# Mutating a helical minibinder against a DUF6924 protein

Our target was a DUF6924 domain-containing protein from Rhodobacterales. The site was a largely acidic surface of loops and short stretches of helix, with exposed backbone and a few hydrophobic side chains.

Target sequence: MDDETIKLIRTDYSDDTSWEALTEVATRENAIGFAGEFDLVEDPELDGMEPADLAERFPDDVILLIADDHAFSDQTWPILCYDTESDREFRVPAKDAWGVESNLGTGNMDFEEMLGMTDEDGVFMVPA

Starting binder, 93 residues: SEEELNELIKEVQKMGLWQRKDRLSRILPEEEVEEILEEIEEIIEEEDDPERVYRRVKRMLERREPSRNLRRVARIILRFLQVQKKFVEYVRR

Predicted starting complex, target first:
């Protein structure tokens, strides 16, 4: 029960400043007082690891948030939200990562429902 | 009144939990989910303080027979209750 925190896993180690900025935004309190609470995972051995391999490394987690090279290459920091059970994924900007916790983690939406709300680029943004 | 606000908060919490029944029933048997939600309702009725609700629900879930599926359901429920606690704190300002 103490492991109810969703993991945010770093898989690109080329720029520590970018990781620090991404995690600061992802955990920042938003306008309505919610902040993403994530288990921040850094291990250089995870560098470049694919989501399915991460799922083997973290077998107790159904959902993984992954900060990969793509997330750091875009100024919105689109974090990968990976469903280890169905091998499906979508992107969520770091500023909206709290919405994964508040919608998917709380059971307000399931993974299919969040996928259905992604835009044409596969990006989920918290609705206004 | 404060009593009226507390009762509204409790009704919203209970409604939110029961709205999740179908999703939780995809993880655990429906009868077991209903049993869990009924126990949580009783806790909500007895406690005006969302922090106490959270702690009592957590202890109740920890006493049940452990399984991967129970862990998944418990994570969802406890995260929901934490979000409700934050919302109540915001509204009461």
């Amino acid at each position: 029960m103490d492991d109810e925190t969703i993991k945010l896993i770093r898989t690109d180690y080329s720029d520590d400043t970018s990781w620090e900025a991404l995690t600061e935004v992802a955990t920042r309190e938003n306008a309505i007082g919610f902040a993403g609470e994530f288990d921040l995972v850094e291990d250089p051995e995870l560098d470049g690891m694919e989501p399915a391999d991460l799922a083997e490394r973290f077998p107790d987690d159904v959902i993984l948030l992954i900060a990969d090279d793509h997330a750091f290459s875009d100024q919105t920091w689109p974090i990968l939200c990976y469903d280890t059970e169905s091998d499906r994924e979508f992107r969520v900007p770091a500023k909206d990562a709290w919405g994964v916790e508040s919608n998917l983690g709380t059971g307000n939406m399931d993974f299919e429902e969040m996928l259905g709300m992604t835009d044409e680029d596969g990006v989920f943004m918290v609705p206004a | 009144s404060e009593e009226e606000l507390n009762e509204l908060i409790k009704e919203v919490q209970k409604m939110g939990l029961w709205q999740r029944k179908d999703r939780l029933s995809r993880i655990l048997p429906e009868e077991e989910v209903e049993e869990i939600l009924e126990e949580i309702e009783e806790i909500i009725e007895e406690e005006d303080d969302p922090e106490r609700v959270y702690r009592r629900v957590k202890r109740m879930l920890e006493r049940r027979e452990p399984s991967r599926n129970l862990r998944r359901v418990a994570r969802i429920i406890l995260r929901f209750l934490q979000v409700q606690k934050k919302f109540v704190e915001y509204v009461r300002r």

The binder's fourth helix supplied most of the starting interface, reaching from the target's D60 and E4 past T106 to F34. Its first helix met the target between T106 and E113, and its third touched the target's N-terminus.

A script chose the mutations, and each candidate was built on, and compared with, the best design so far. All structures and outcomes here came from computation, and none from experiment.

## Candidate 1: L61Y

L61, in the binder's third helix, had no lasting contact with the target. With tyrosine there, predicted binding was unchanged. The ring found no steady partner either, probably explaining the tie, and the starting design was kept.

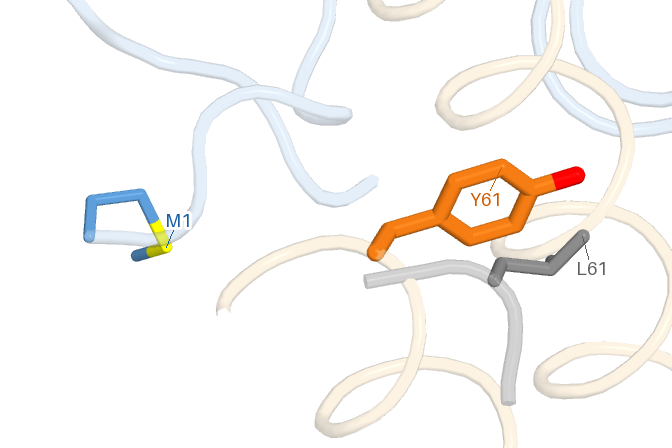
L61Y is shown near target M1, with the old side chain gray, the new one orange and the target blue. The close-ups each come from a single predicted structure, whose polar contacts are dashed; the text follows the consensus of the predictions, so the two can differ.

## Candidate 2: M15R/E39Q/F87L

These mutations fell in the binder's first, second and fourth helices, where none of the original side chains consistently reached the target. Computed binding stayed about level. The new L87 did rest against target F34, but elsewhere binder R23 left target M109 and binder K58 lost its salt bridge to target D2. Gains and losses may have cancelled, and the set was dropped.

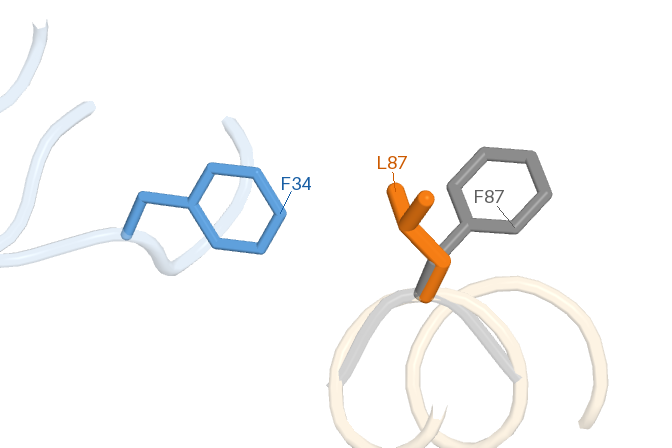
F87L is shown beside target F34.

## Candidate 3: R20Y/R23N/L61F

In the binder's first helix, R20 hydrogen-bonded to the target's T106 backbone and lay against G107 and N108. Binder R23 bonded to the target's N108 backbone, touched M109 and paired with E113, while binder L61 had no partner.

Predicted binding was reduced, and the binder could not be placed reliably. Losing two arginines suited to backbone oxygens and acidic groups was a plausible cause, though no mutation was tested separately.

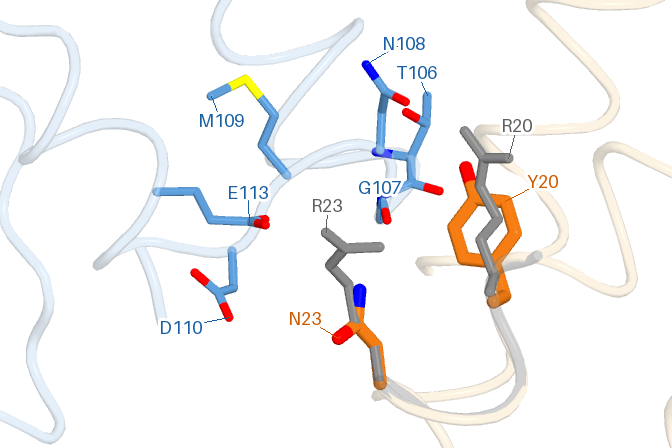
R23N and R20Y are overlaid on the earlier design's pose, with target T106 through D110 and E113.

## Candidate 4: S1G

Glycine replaced the binder's N-terminal serine, which lay away from the interface. The model found binding about as likely as before. Glycine made no contact either, as one might expect at a distant chain end, and serine stayed.

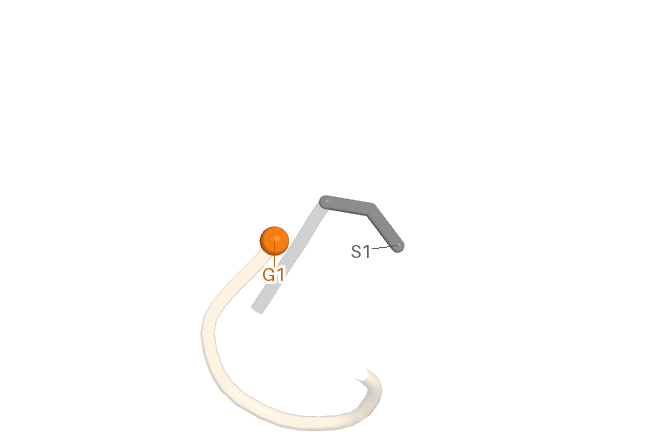
S1G is shown, with no target residue near enough to draw.

## Candidate 5: M15R

Here M15, a first-helix residue without a target partner, became arginine on its own. Predicted binding was unchanged. The arginine formed no lasting contact, suggesting that extra positive charge did little out of reach of the target's acids. It was not kept.

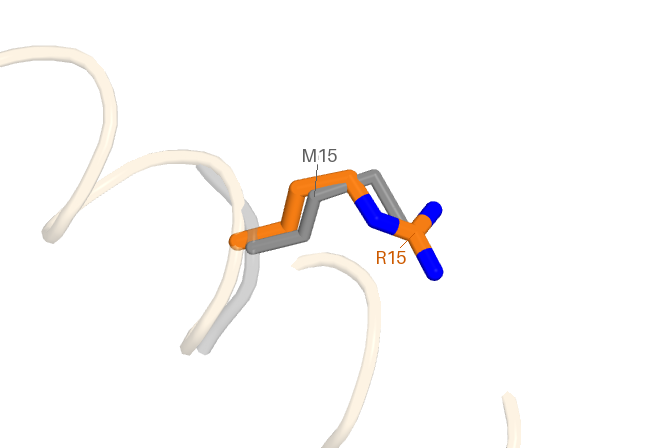
M15R is shown, with the target too distant to appear.

## Candidate 6: R20D/R68K/R71Y

Binder R20 held the target's T106 backbone. On the fourth helix, R68 and R71 formed salt bridges with target D60, and R68 also bonded to the backbone of target P59.

Computed binding went down, leaving no trustworthy arrangement to inspect. The mutations reversed one positive charge and removed another, which likely suited this acidic surface poorly.

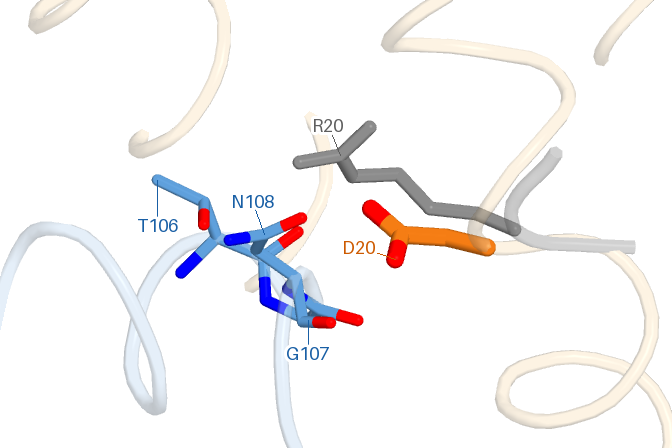
R20D is shown with target T106, G107 and N108.

## Candidate 7: I76F/R79N/V83A

This set changed the middle of the binder's fourth helix. I76 touched target T106, and V83 touched target F34 and T106. Between them, R79 bonded to the target's E4 backbone and lay along I6, G105 and T106.

By the model, this candidate was less likely to bind, and its position on the target was uncertain. One bulkier side chain and two shorter ones may have spoiled the fit around target T106.

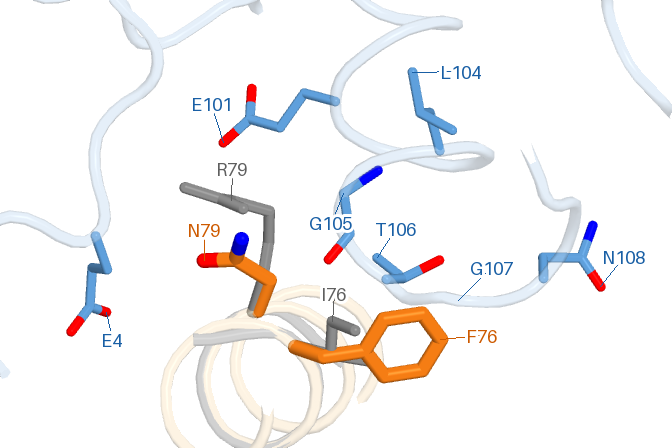
R79N and I76F are overlaid on the earlier design's pose, with target E4, E101 and L104 through N108.

## Candidate 8: Y54F

Y54, on the binder's third helix, hydrogen-bonded to target E4, and phenylalanine removed only its hydroxyl. Computed binding was about the same, but the complex could not be modelled with confidence. Whether the hydroxyl was dispensable therefore remained in doubt, and tyrosine stayed.

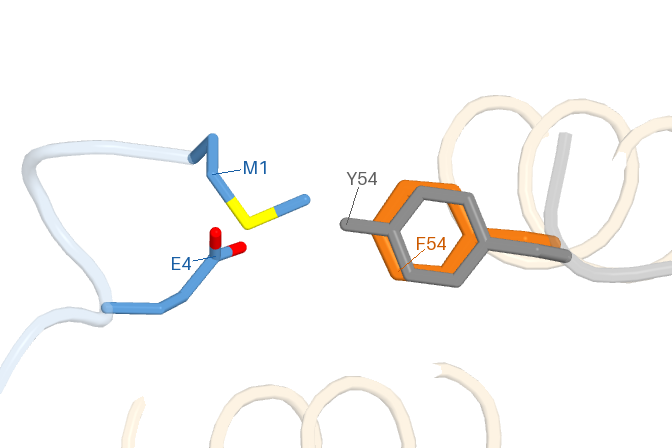
Y54F is shown with target M1 and E4.

## Candidate 9: Q82E/V83L/Y90R

Along the binder's fourth helix, Q82 had no steady partner, V83 touched target F34 and T106, and Y90 only grazed target I32. Predicted binding was unchanged, so the starting design remained.

Binder E82 found no partner, L83 added target S102, and R90 met target G33 and paired with target E29. Meanwhile, binder K58 lost target D2 and binder R75 rearranged its contacts, perhaps offsetting the additions.

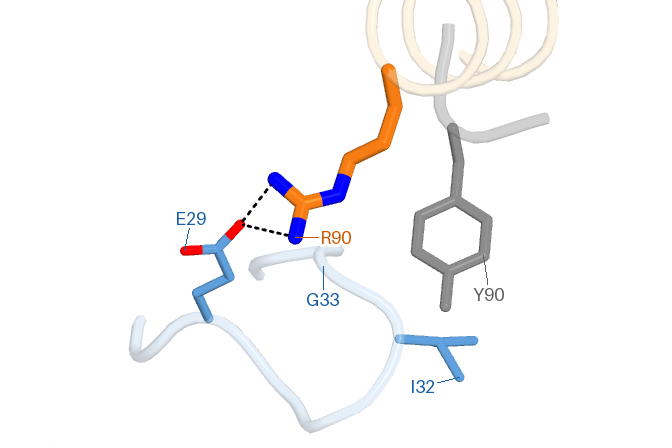
Y90R is shown with target E29, I32 and G33.

## Candidate 10: R20D/L61V/F80T

Binder R20 bonded to the backbone of target T106, binder F80 brushed that same threonine, and binder L61 made no steady contact. Together, the mutations were expected to hurt, and no dependable binding geometry emerged. Aspartate's side chain could not donate arginine's hydrogen bond, and shrinking two hydrophobic residues might also have loosened the binder's fold.

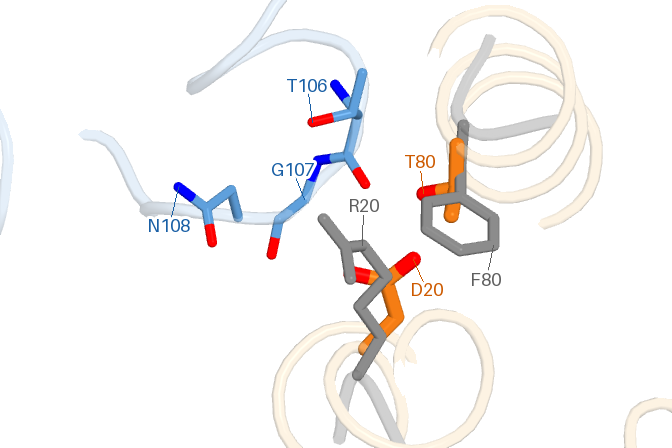
R20D and F80T are overlaid on the earlier design's pose, with target T106, G107 and N108.

## Candidate 11: R52E

This mutation reversed the charge of R52, a third-helix residue with no regular target contact. Computed binding held level, and the mutation was set aside. Glutamate also stayed clear of the target, although the bridge from binder K58 to target D2 disappeared. Where a charge sat seemed to matter more than net charge.

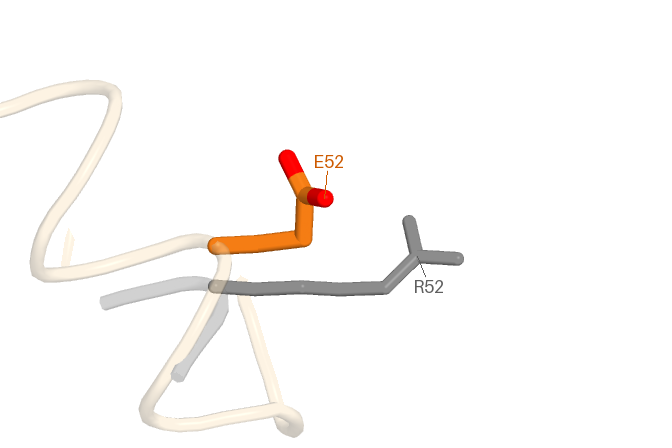
R52E is shown, with no target residue within drawing range.

## Candidate 12: R20D/R79K/F80A

These binder residues converged on target T106: R20 bonded to its backbone, F80 skimmed it, and R79 lay against it while bonding to the backbone of target E4. Predicted binding was reduced, with the structure too uncertain to assign contacts.

Every candidate so far that replaced R20 had been predicted to bind worse. That pointed to a role for this arginine, but other mutations always came with it.

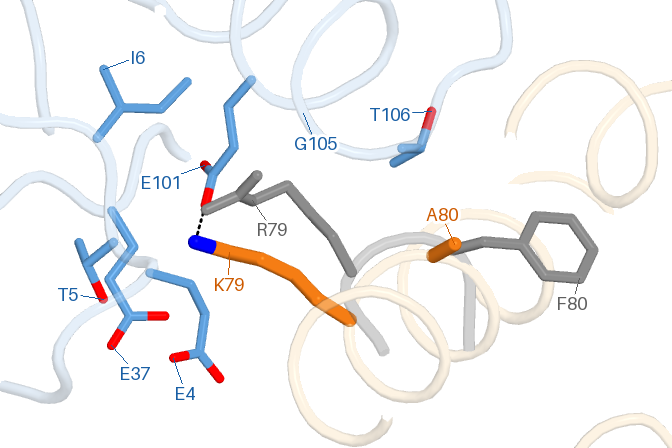
R79K and F80A are shown with target residues including E4, I6, E101, G105 and T106.

## Candidate 13: E65P/V83L/F87L

E65 lay in the loop before the binder's fourth helix and, like binder F87, had no steady target contact. Binder V83 touched target F34 and T106. Computed binding went up sharply, and this became the best design so far.

Binder L83 now sat against target S102 and T106, while L87 took over target F34. Binder R79 gained a hydrogen bond to the backbone of target G105. The leucines may have fitted the surface better together, and proline, without touching the target, may have stiffened the loop. Each leucine had appeared earlier without a predicted gain, so no single mutation could take the credit.

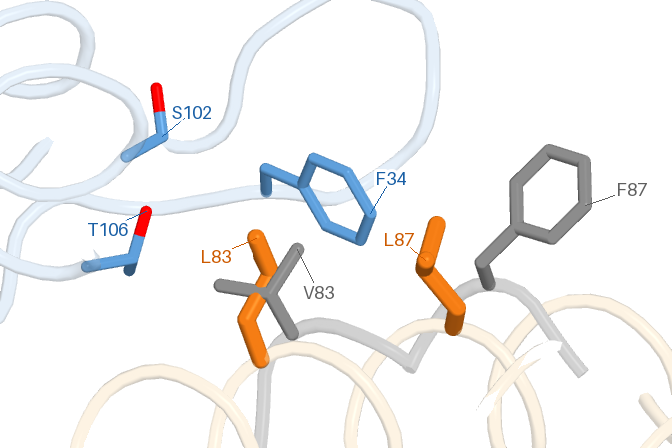
V83L and F87L are shown with target F34, S102 and T106.

## Candidate 14: Y90R

In this new background, binder Y90 rested on target I32. Arginine improved predicted binding and was carried forward.

R90 lay against target G33 and hydrogen-bonded to its backbone, plausibly securing the end of the helix. The same mutation had brought no net gain in candidate 9, so its value apparently depended on the accompanying residues.

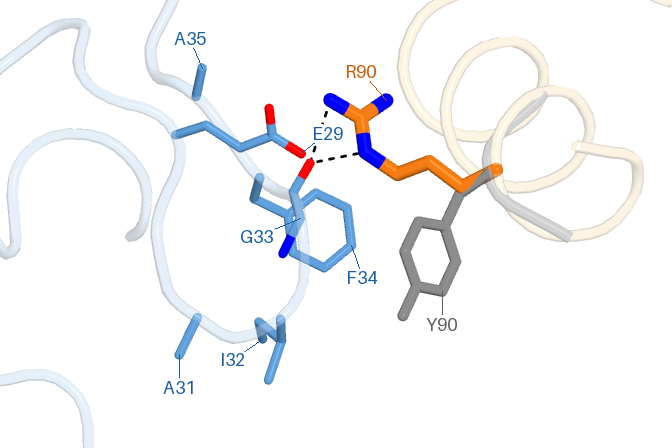
Y90R is shown with target E29 and A31 through A35.

## Candidate 15: L87F

Binder L87, which touched target F34, was returned to phenylalanine. The candidate was predicted to bind worse, so leucine stayed.

The ring still touched target F34, so contacts alone did not explain the loss. This single reversal showed that leucine contributed in this background, perhaps because its branched shape fitted better beside binder L83.

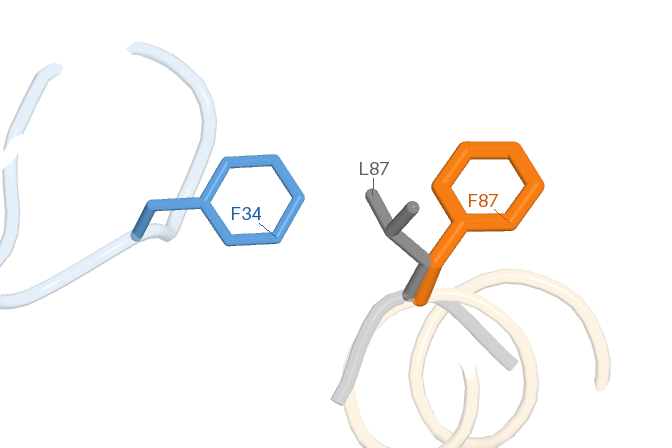
L87F is shown beside target F34.

## Candidate 16: R72H/R75F/R93I

Binder R72 touched the target's V62 and paired with E85. Nearby on the fourth helix, R75 bonded to the target's D3 and D60 backbones, formed salt bridges with D3 and D61, and lay against E4. The binder's terminal R93 paired with target E29.

Computed binding went down steeply, and the set was rejected. Binder H72 kept the target's V62 and hydrogen-bonded to E85, F75 lay along the target's D3 through I6 and G105, and I93 had no partner. Binder R20, K58 and L78 also lost contacts. The new packing probably could not repay the lost salt bridges and hydrogen bonds, though the mutations were not separated.

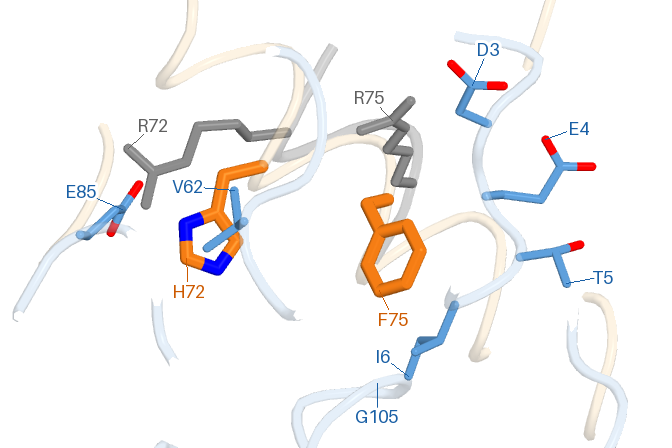
R75F and R72H are shown with target D3 through I6, V62, E85 and G105.

## The resulting design: E65P/V83L/F87L/Y90R

Candidate 14 was the best overall, predicted to bind far better than the start, with a confidently modelled interface.

Its sequence: SEEELNELIKEVQKMGLWQRKDRLSRILPEEEVEEILEEIEEIIEEEDDPERVYRRVKRMLERRPPSRNLRRVARIILRFLQLQKKLVERVRR

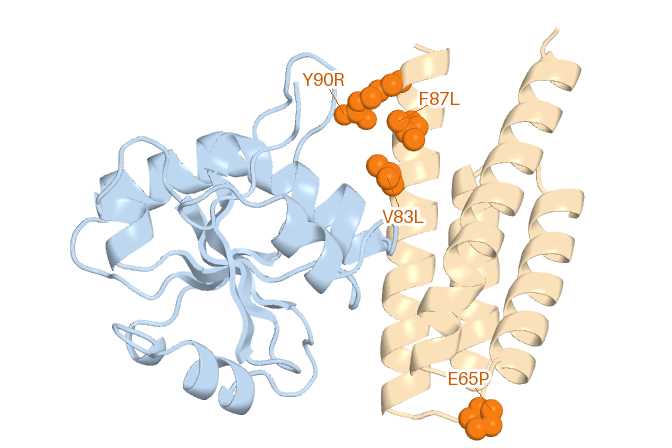
The whole final complex is shown with the target pale blue, the binder pale orange and the mutated side chains as orange spheres.

So what did this target want from a binder? The predictions favored long, positive side chains facing its acids and exposed backbone. Binder R20, R23 and R26 covered the target from T106 to E113. Binder R68, R71, R72 and R75 met the target's acidic loops around D3, D60 and E85, and binder R79 linked the backbones of target E4 and G105. Support for these arginines came from contacts and grouped mutations only.

Farther along the fourth helix, the predictions favored leucine at 83 against target S102 and T106, leucine over phenylalanine at 87 against target F34, and arginine at 90 for the backbone of target G33, all alongside proline at 65. Single mutations away from the interface made little difference. What the predictions disfavored were combinations that traded interface arginines for acidic, aromatic or shorter side chains.